Side-chain swaps in a minibinder against a Clostridium DUF1659 protein

The target is a DUF1659 domain-containing protein from Clostridium.

Target sequence: MAVIKNLRTKSLIVEMESGVDKNGKTTFRKKTFSNIKLDATDESIYAVANAISKILAPETNEYLLDELSVLSKSE

Starting binder: GEEFEEEDEEDLDALLSDDQLNTFAQVFLDFLESGTVNPVPLSSSKGSYTVTWEVRPDDDGKPYVVVSFYSKNSNKTKIFAFALDGTLKFLN

Folding the sequences together gives this model.
């Protein structure tokens, strides 16, 4: 019996500056781009993130790739 | 989701709504993945904004993707250009 992992969704998350807290520390918020094609390459996703970073008014921080998979048992 | 913060009237940041960014991300990703150099110009009109896309040659004949974001709320357009190798050029 084997457990199978099947990728279900990909989402790109771009962190951007949101403001400054009471201690003067920069705060961030996340913008999520859902429904990334499952067969999209990491290189293409990164290029999209860079383009989005140039379009966004706030400074951006990290690019995150969020992947959700289904686990199931093989019969 | 959170929207871009709106300041005074005619703030260009209001042109970059979540819908506009999502449309751009999907179009650009499709372009990069397809490898198509001469795509049909694209336009999308959803809600309060319009996104158009076309391929143009530069002075050396190299293709660039030009993406225009139009916000009907502010009646302003912002234009970006990307080379096929991923290099970003900004057009006014």
């Amino acid at each position: 019996m084997a457990v199978i992992k099947n990728l279900r969704t990909k989402s790109l998350i771009v962190e951007m500056e949101s403001g400054v807290d009471k201690n003067g520390k920069t705060t961030f918020r996340k913008k999520t781009f859902s429904n990334i094609k499952l067969d999209a390459t990491d290189e293409s996703i990164y290029a999209v993130a860079n383009a989005i970073s140039k379009i966004l008014a706030p400074e951006t921080n990290e690019y995150l790739l969020d992947e959700l998979s289904v686990l199931s048992k093989s019969e | 989701g959170e929207e871009f913060e709106e300041e005074d009237e005619e703030d260009l940041d209001a042109l970059l709504s979540d819908d506009q960014l999502n449309t751009f991300a999907q179009v650009f990703l499709d372009f990069l993945e397809s490898g198509t150099v001469n795509p049909v110009p694209l336009s999308s009109s959803k809600g309060s904004y319009t996104v158009t896309w076309e391929v143009r040659p530069d002075d050396d004949g190299k293709p660039y993707v030009v993406v225009s974001f139009y916000s009907k709320n502010s009646n302003k357009t912002k234009i970006f250009a990307f080379a096929l190798d991923g290099t970003l050029k900004f057009l006014n």

All structures and binding outcomes here are computed, and none has been measured.

Entry for the F28N variant. Predicted verdict: severely impaired binder. In the starting design, the binder's helical Phe28 rests against target Val48 and Ala51. With Asn there, no reliable complex emerges. A small polar amide is probably a poor cover for this nonpolar patch. The starting design remains the current lead.

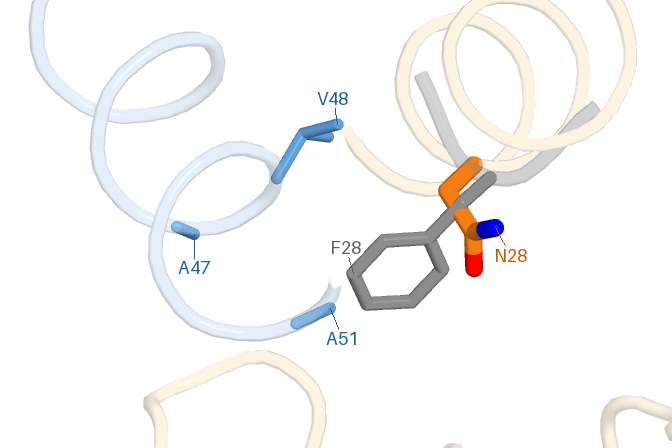
F28N near target Ala47, Val48 and Ala51, with the old side chain gray, the new one orange and target residues blue. The close-ups each come from a single predicted structure, whose polar contacts are dashed; the text follows the consensus of the predictions, so the two can differ.

Our model suggests that E10F with A25M greatly enhances recognition of the target. Binder loop residue Glu10 has no lasting contact, whereas Phe10 meets target Ile55. On the helix, Ala25 reaches only target Phe33, while the longer, flexible Met also reaches Ile36, Val48 and Ile52. Binder Asn22 and Gln26 gain hydrogen bonds to the target backbone at Ser34 and Asn35. Either swap could help by burying nonpolar surface. Both enter the current lead.

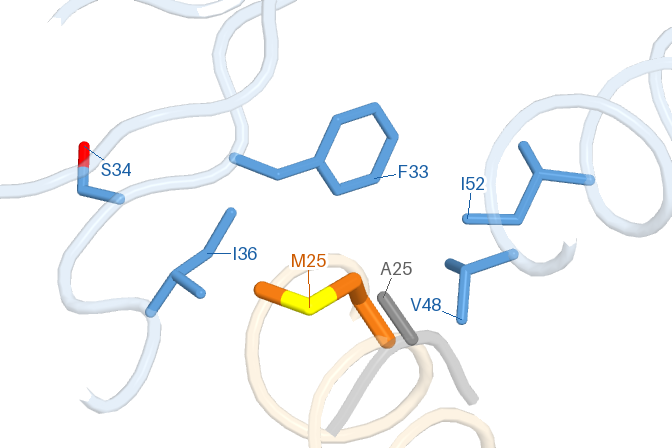
A25M among target Phe33, Ser34, Ile36, Val48 and Ile52.

Incorporating E33Q and F82Y is expected to reduce affinity sharply. The binder's helical Glu33 hydrogen-bonds to the backbone of target Thr41 and touches Ser44, but neutral Gln only meets Ala40. Strand residue Phe82 covers target Ala51, Lys54 and Ile55, of which Tyr keeps just Ile55. The lost charge, the added hydroxyl or both may be responsible. Neither swap is kept.

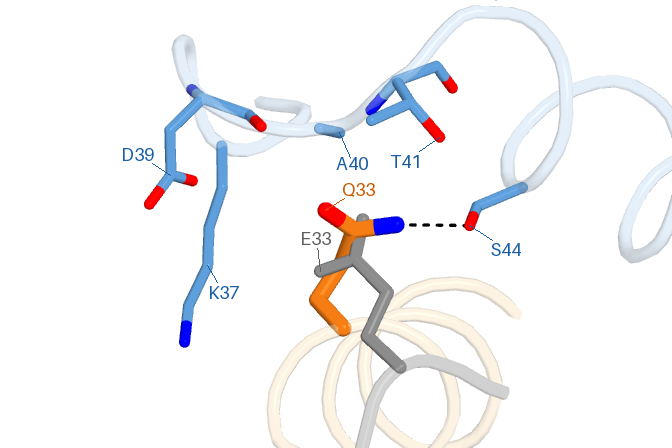
E33Q beside target Lys37, Asp39, Ala40, Thr41 and Ser44.

Entry for the F80V variant. Predicted verdict: impaired binder. Phe80, on a binder strand, lies against target Ile55, which Val hardly reaches. The shorter side chain likely leaves that hydrophobic residue less well enclosed, and Phe80 stays.

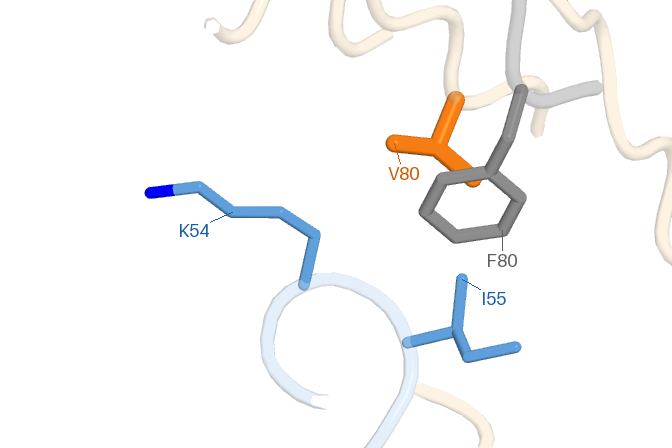
F80V near target Lys54 and Ile55.

Our model suggests that L12T with L29F strongly hinders recognition. In the current lead, binder loop residue Leu12 holds target Ile55 through both a backbone hydrogen bond and side-chain contact, and helical Leu29 fits against target Ala40, Ser44 and Val48. The variant yields no dependable pose. Thr may offer too little nonpolar surface, or Phe too much bulk. Both are dropped.

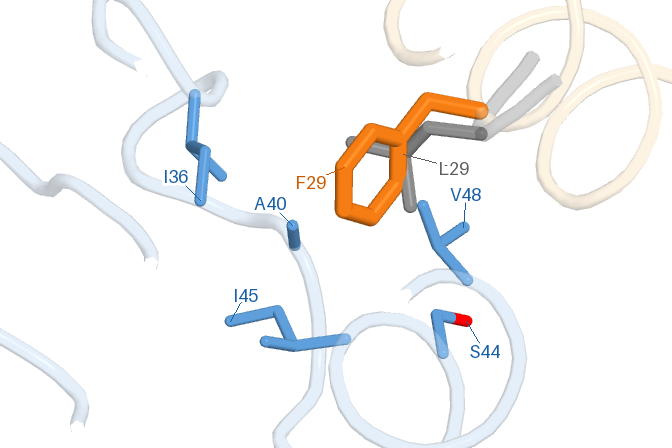
L29F among target Ile36, Ala40, Ser44, Ile45 and Val48.

Incorporating D11L, L12F and M25I is predicted to reduce affinity greatly. The model cannot settle on a complex, so the only clues are the old contacts: binder Asp11 bonds to the backbone of target Ala57, Leu12 holds Ile55, and Met25 fills the pocket around Phe33. Leu cannot make Asp's side-chain hydrogen bond, and branched Ile lacks Met's reach, but no single cause can be assigned. The current lead stands.

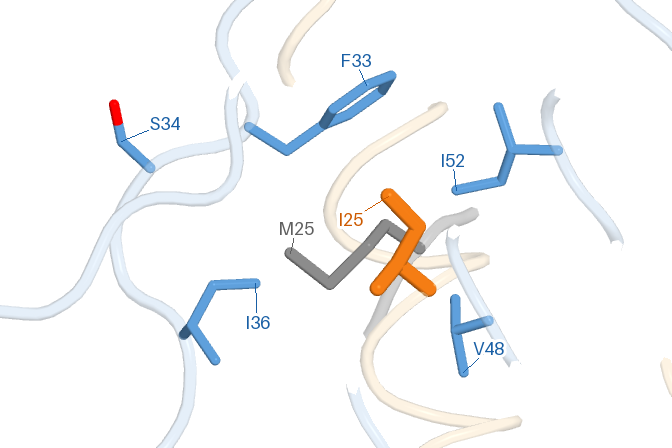
M25I among target Phe33, Ser34, Ile36, Val48 and Ile52.

Entry for the D13E, L21Q variant. Predicted verdict: improved binder. In the binder loop, Glu13 retains Asp's salt bridges to target Arg29 and Lys31, and its longer chain also lies against Met16, Lys31 and Leu56. On the helix, Gln21 replaces Leu's nonpolar contact with Lys31 by a hydrogen bond. This positively charged edge seems to suit long polar partners. Both swaps are carried forward.

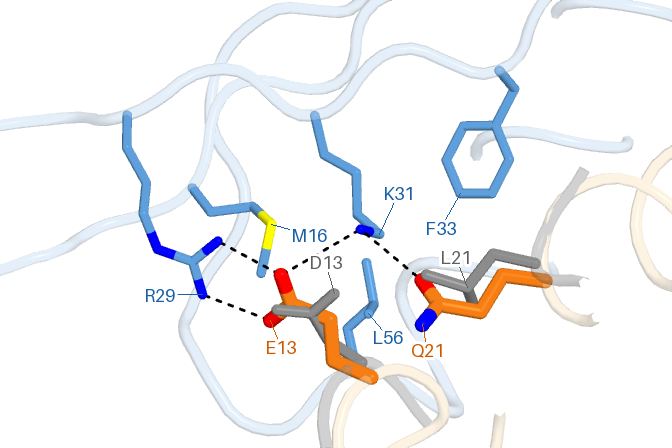
D13E and L21Q near target Met16, Arg29, Lys31, Phe33 and Leu56.

Our model suggests that L32I enhances recognition. Leu32, on the binder helix, touches target Ser44, Ala47 and Val48, and Ile keeps only the first two. Elsewhere, binder Glu33 gains a salt bridge to target Lys37 and Phe69 meets Ile55, while Glu13 loses Met16 and Leu56. The local contacts do not explain the gain, though a small shift of the helix might. Ile32 joins the current lead.

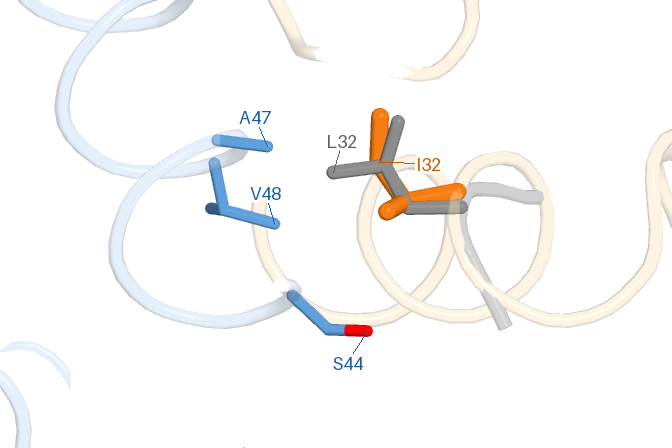
L32I facing target Ser44, Ala47 and Val48.

Incorporating L12V, Q21S and N22S is expected to reduce affinity. Binder Val12 preserves the hold on target Ile55 and adds Leu56. On the helix, Ser21 touches target Phe33 but loses the hydrogen bond to Lys31, and Ser22 keeps Asn's bond to the Ser34 backbone without its close fit against Phe33 and Ser34. Binder Glu13 also loses its salt bridge to Lys31. Weaker pairing with that lysine is one plausible cause. The variant is set aside.

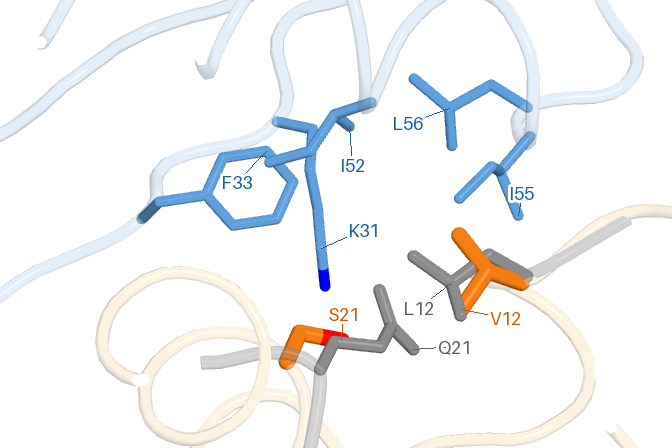
L12V and Q21S near target Lys31, Phe33, Ile52, Ile55 and Leu56.

Entry for the L84I variant. Predicted verdict: equivalent binder. Leu84, in a binder loop, only grazes target Ala47, and Ile makes no persistent contact. The position seems too peripheral for this change to matter, and the current lead keeps Leu.

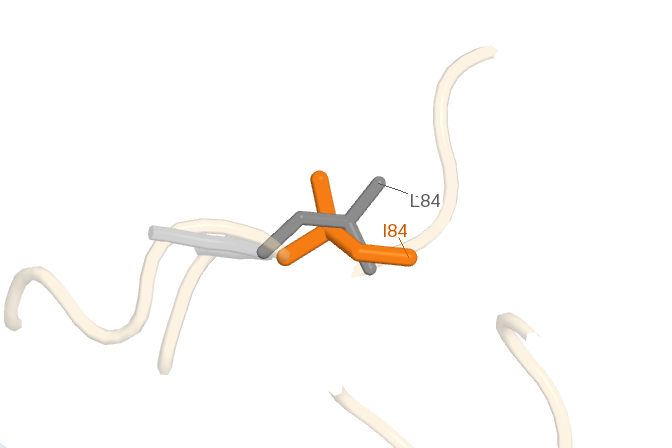
L84I, with no target residue near enough to be drawn.

Our model suggests that L12F, F24V and F80R together greatly hinder recognition. All three binder positions normally meet target Ile55. Phe12 keeps that contact and adds Phe33 and Leu56, but loses the backbone hydrogen bond. Helical Val24 scarcely reaches Ile55, and charged Arg80 finds no stable partner. Binder Asp11 and Phe69 also lose their contacts. The hydrophobic cluster around Ile55 appears to come apart, and none of the swaps is retained.

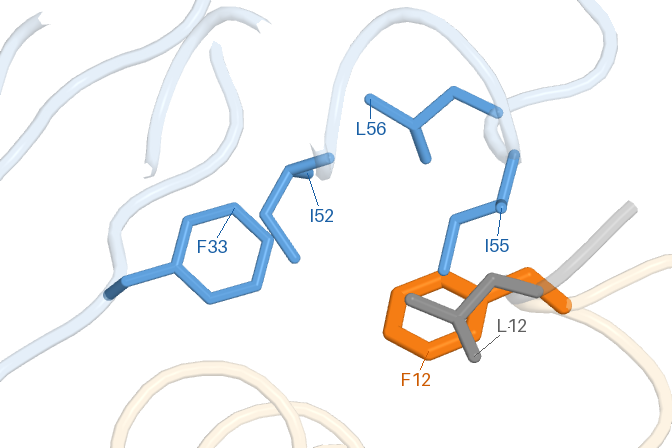
L12F near target Phe33, Ile52, Ile55 and Leu56.

Incorporating E13N, D18M and L29I is predicted to reduce affinity sharply. Binder Asn13 trades salt bridges with target Arg29 and Lys31 for a hydrogen bond and contact with Lys31 alone. Helical Met18 touches Lys31 but cannot replace Asp's salt bridge. Ile29 keeps target Val48 and exchanges Ala40 and Ser44 for Ile36. Removing acids opposite a basic patch is a likely cost, although Ile29 may contribute. The current lead is unchanged.

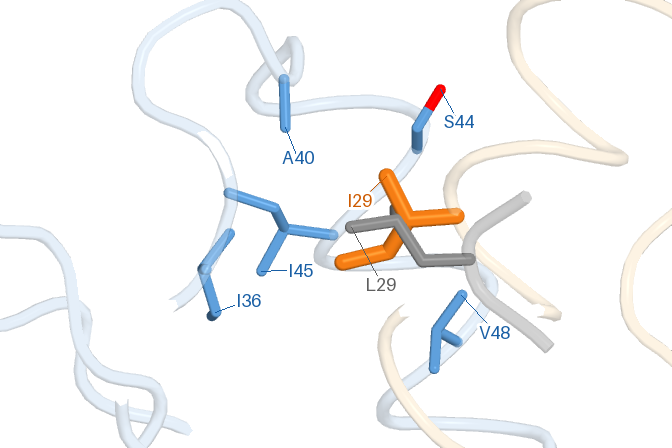
L29I among target Ile36, Ala40, Ser44, Ile45 and Val48.

Entry for the D11E, L12T variant. Predicted verdict: severely impaired binder. Glu11 has the same charge as Asp, yet loses both the hydrogen bond and the contact with target Ala57. Thr12 still touches Ile55 and bonds to its backbone, while binder Glu33 loses its bond to target Thr41. This loop may depend on Asp's exact length, Leu's nonpolar bulk or both. Neither swap is kept.

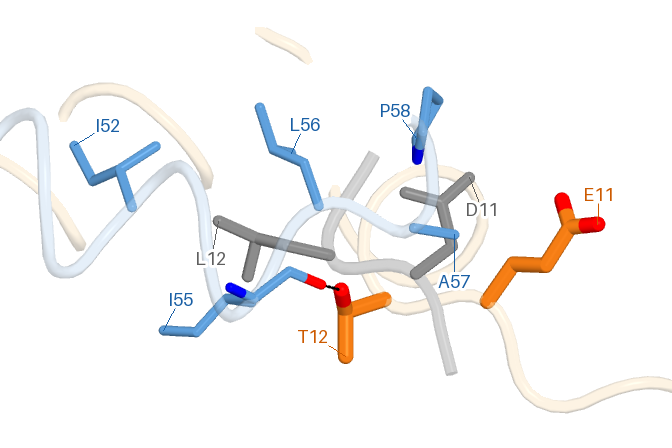
L12T and D11E near target Ile52, Ile55, Leu56, Ala57 and Pro58.

Our model suggests that Q21L hinders recognition. Restoring the binder's original Leu gives nonpolar contact with target Lys31 and Phe33 but removes the hydrogen bond to Lys31. This single swap shows that Gln is favored here in its own right, probably for that bond. Gln21 stays.

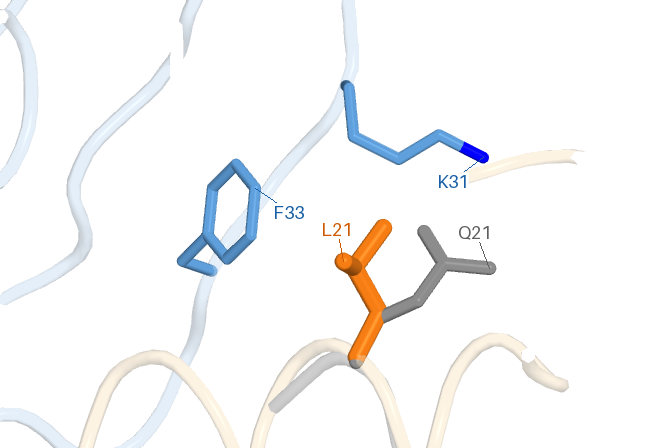
Q21L beside target Lys31 and Phe33.

Incorporating F82L and D85E is expected to reduce affinity greatly. Where binder Phe82 spans target Ala51, Lys54 and Ile55, Leu only brushes Ala51. Loop residue Asp85 has a marginal contact with target Ala47, which Glu loses. Binder Asp11 and Glu33 also give up polar links to target Ala57 and Lys37. Losing the broad ring is the likelier cause, though it is not isolated. Both swaps are discarded.

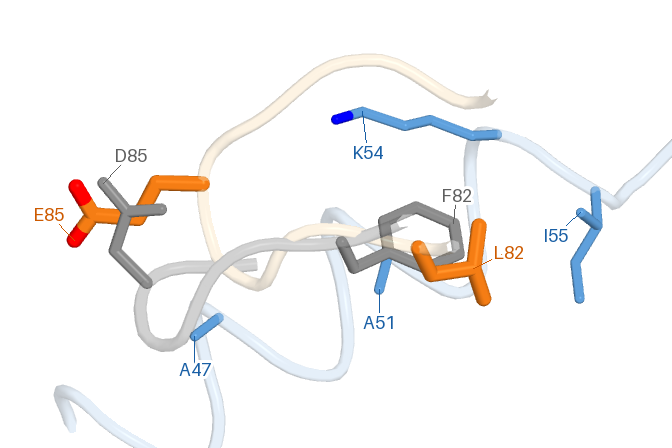
F82L and D85E near target Ala47, Ala51, Lys54 and Ile55.

Entry for the F28L, P63K, L84M variant. Predicted verdict: improved binder. Binder Leu28 keeps target Val48 but gives up Ala51, and nearby Met25 and Ile32 now reach Val48 too. Strand position 63 has no lasting target contact before or after, and Met84 loses Leu's faint touch on Ala47. Unlike Asn, Leu keeps position 28 nonpolar, and it may let its neighbors settle closer, but the other swaps could also contribute. All three enter the current lead.

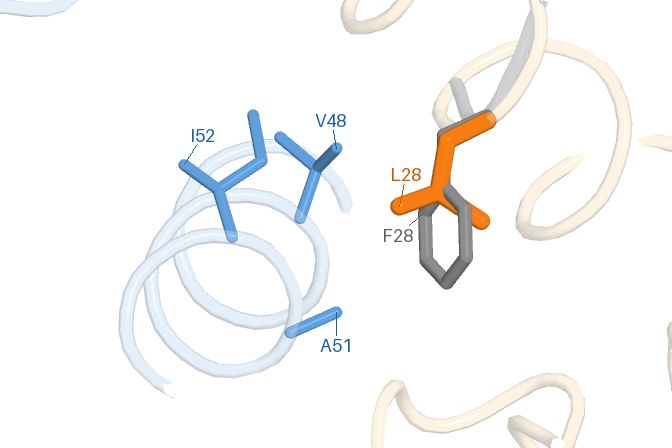
F28L facing target Val48, Ala51 and Ile52.

Our model suggests that Q26L with N75G leaves recognition essentially unchanged. On the binder helix, Gln26 hydrogen-bonds to the target backbone at Ser34 and Asn35, whereas Leu leans against Asn35 and Ile36. Strand position 75 has no steady contact either way. Binder Phe24 and Leu29 gain hydrophobic contacts while Asp11 loses its hydrogen bond, so gains and losses may cancel. The current lead stands.

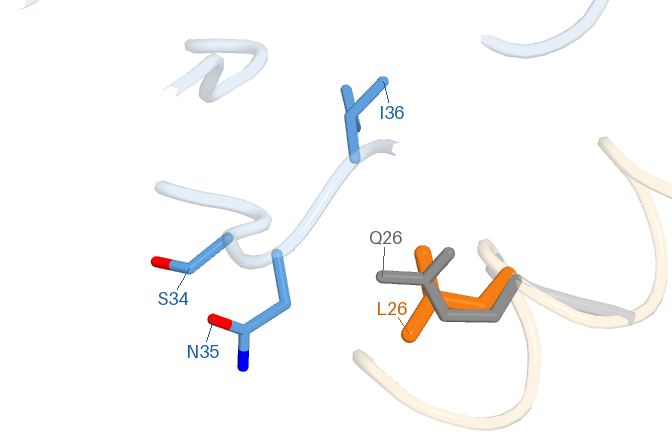
Q26L beside target Ser34, Asn35 and Ile36.

The best design overall carries E10F, D13E, L21Q, A25M, F28L, L32I, P63K and L84M. It has a confidently modelled interface and is predicted to bind far better than the starting design.

Final binder: GEEFEEEDEFDLEALLSDDQQNTFMQVLLDFIESGTVNPVPLSSSKGSYTVTWEVRPDDDGKKYVVVSFYSKNSNKTKIFAFAMDGTLKFLN

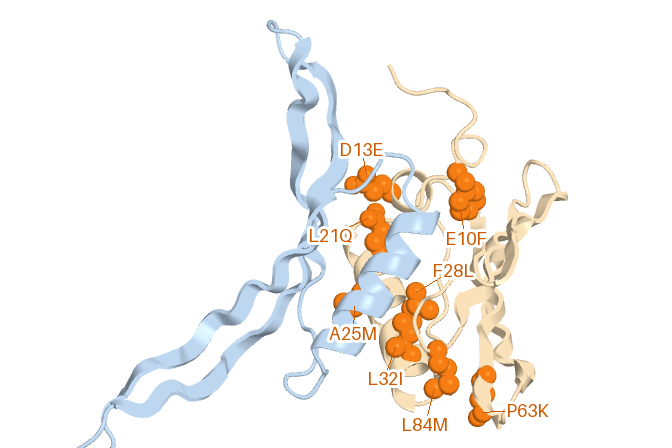
The final complex, with the target pale blue, the binder pale orange and side chains that differ from the start as orange spheres.

The predictions favor a hydrophobic center with well-matched polar edges. Target Ile55 is enclosed by binder Phe10, Leu12, Phe24, Phe69, Phe80 and Phe82. Shrinking Phe80 is unfavorable by itself, and every variant that changes Leu12, Phe24 or Phe82 fares worse, though always alongside other swaps. Around target Val48, the favored set is a long, flexible Met25 with aliphatic Leu28, Leu29 and Ile32.

At the edges, the predictions favor acids at binder positions 13 and 18 and Gln21 opposite the target's Arg29 and Lys31 patch. They also favor Asp11 at the backbone of target Ala57, and Glu33 near target Lys37, Thr41 and Ser44. Binder positions 26, 75 and 84 appear tolerant of the swaps tried. The changes to avoid are a small polar residue at 28, smaller or charged side chains around Ile55, and the loss of acids or hydrogen-bond partners facing Lys31.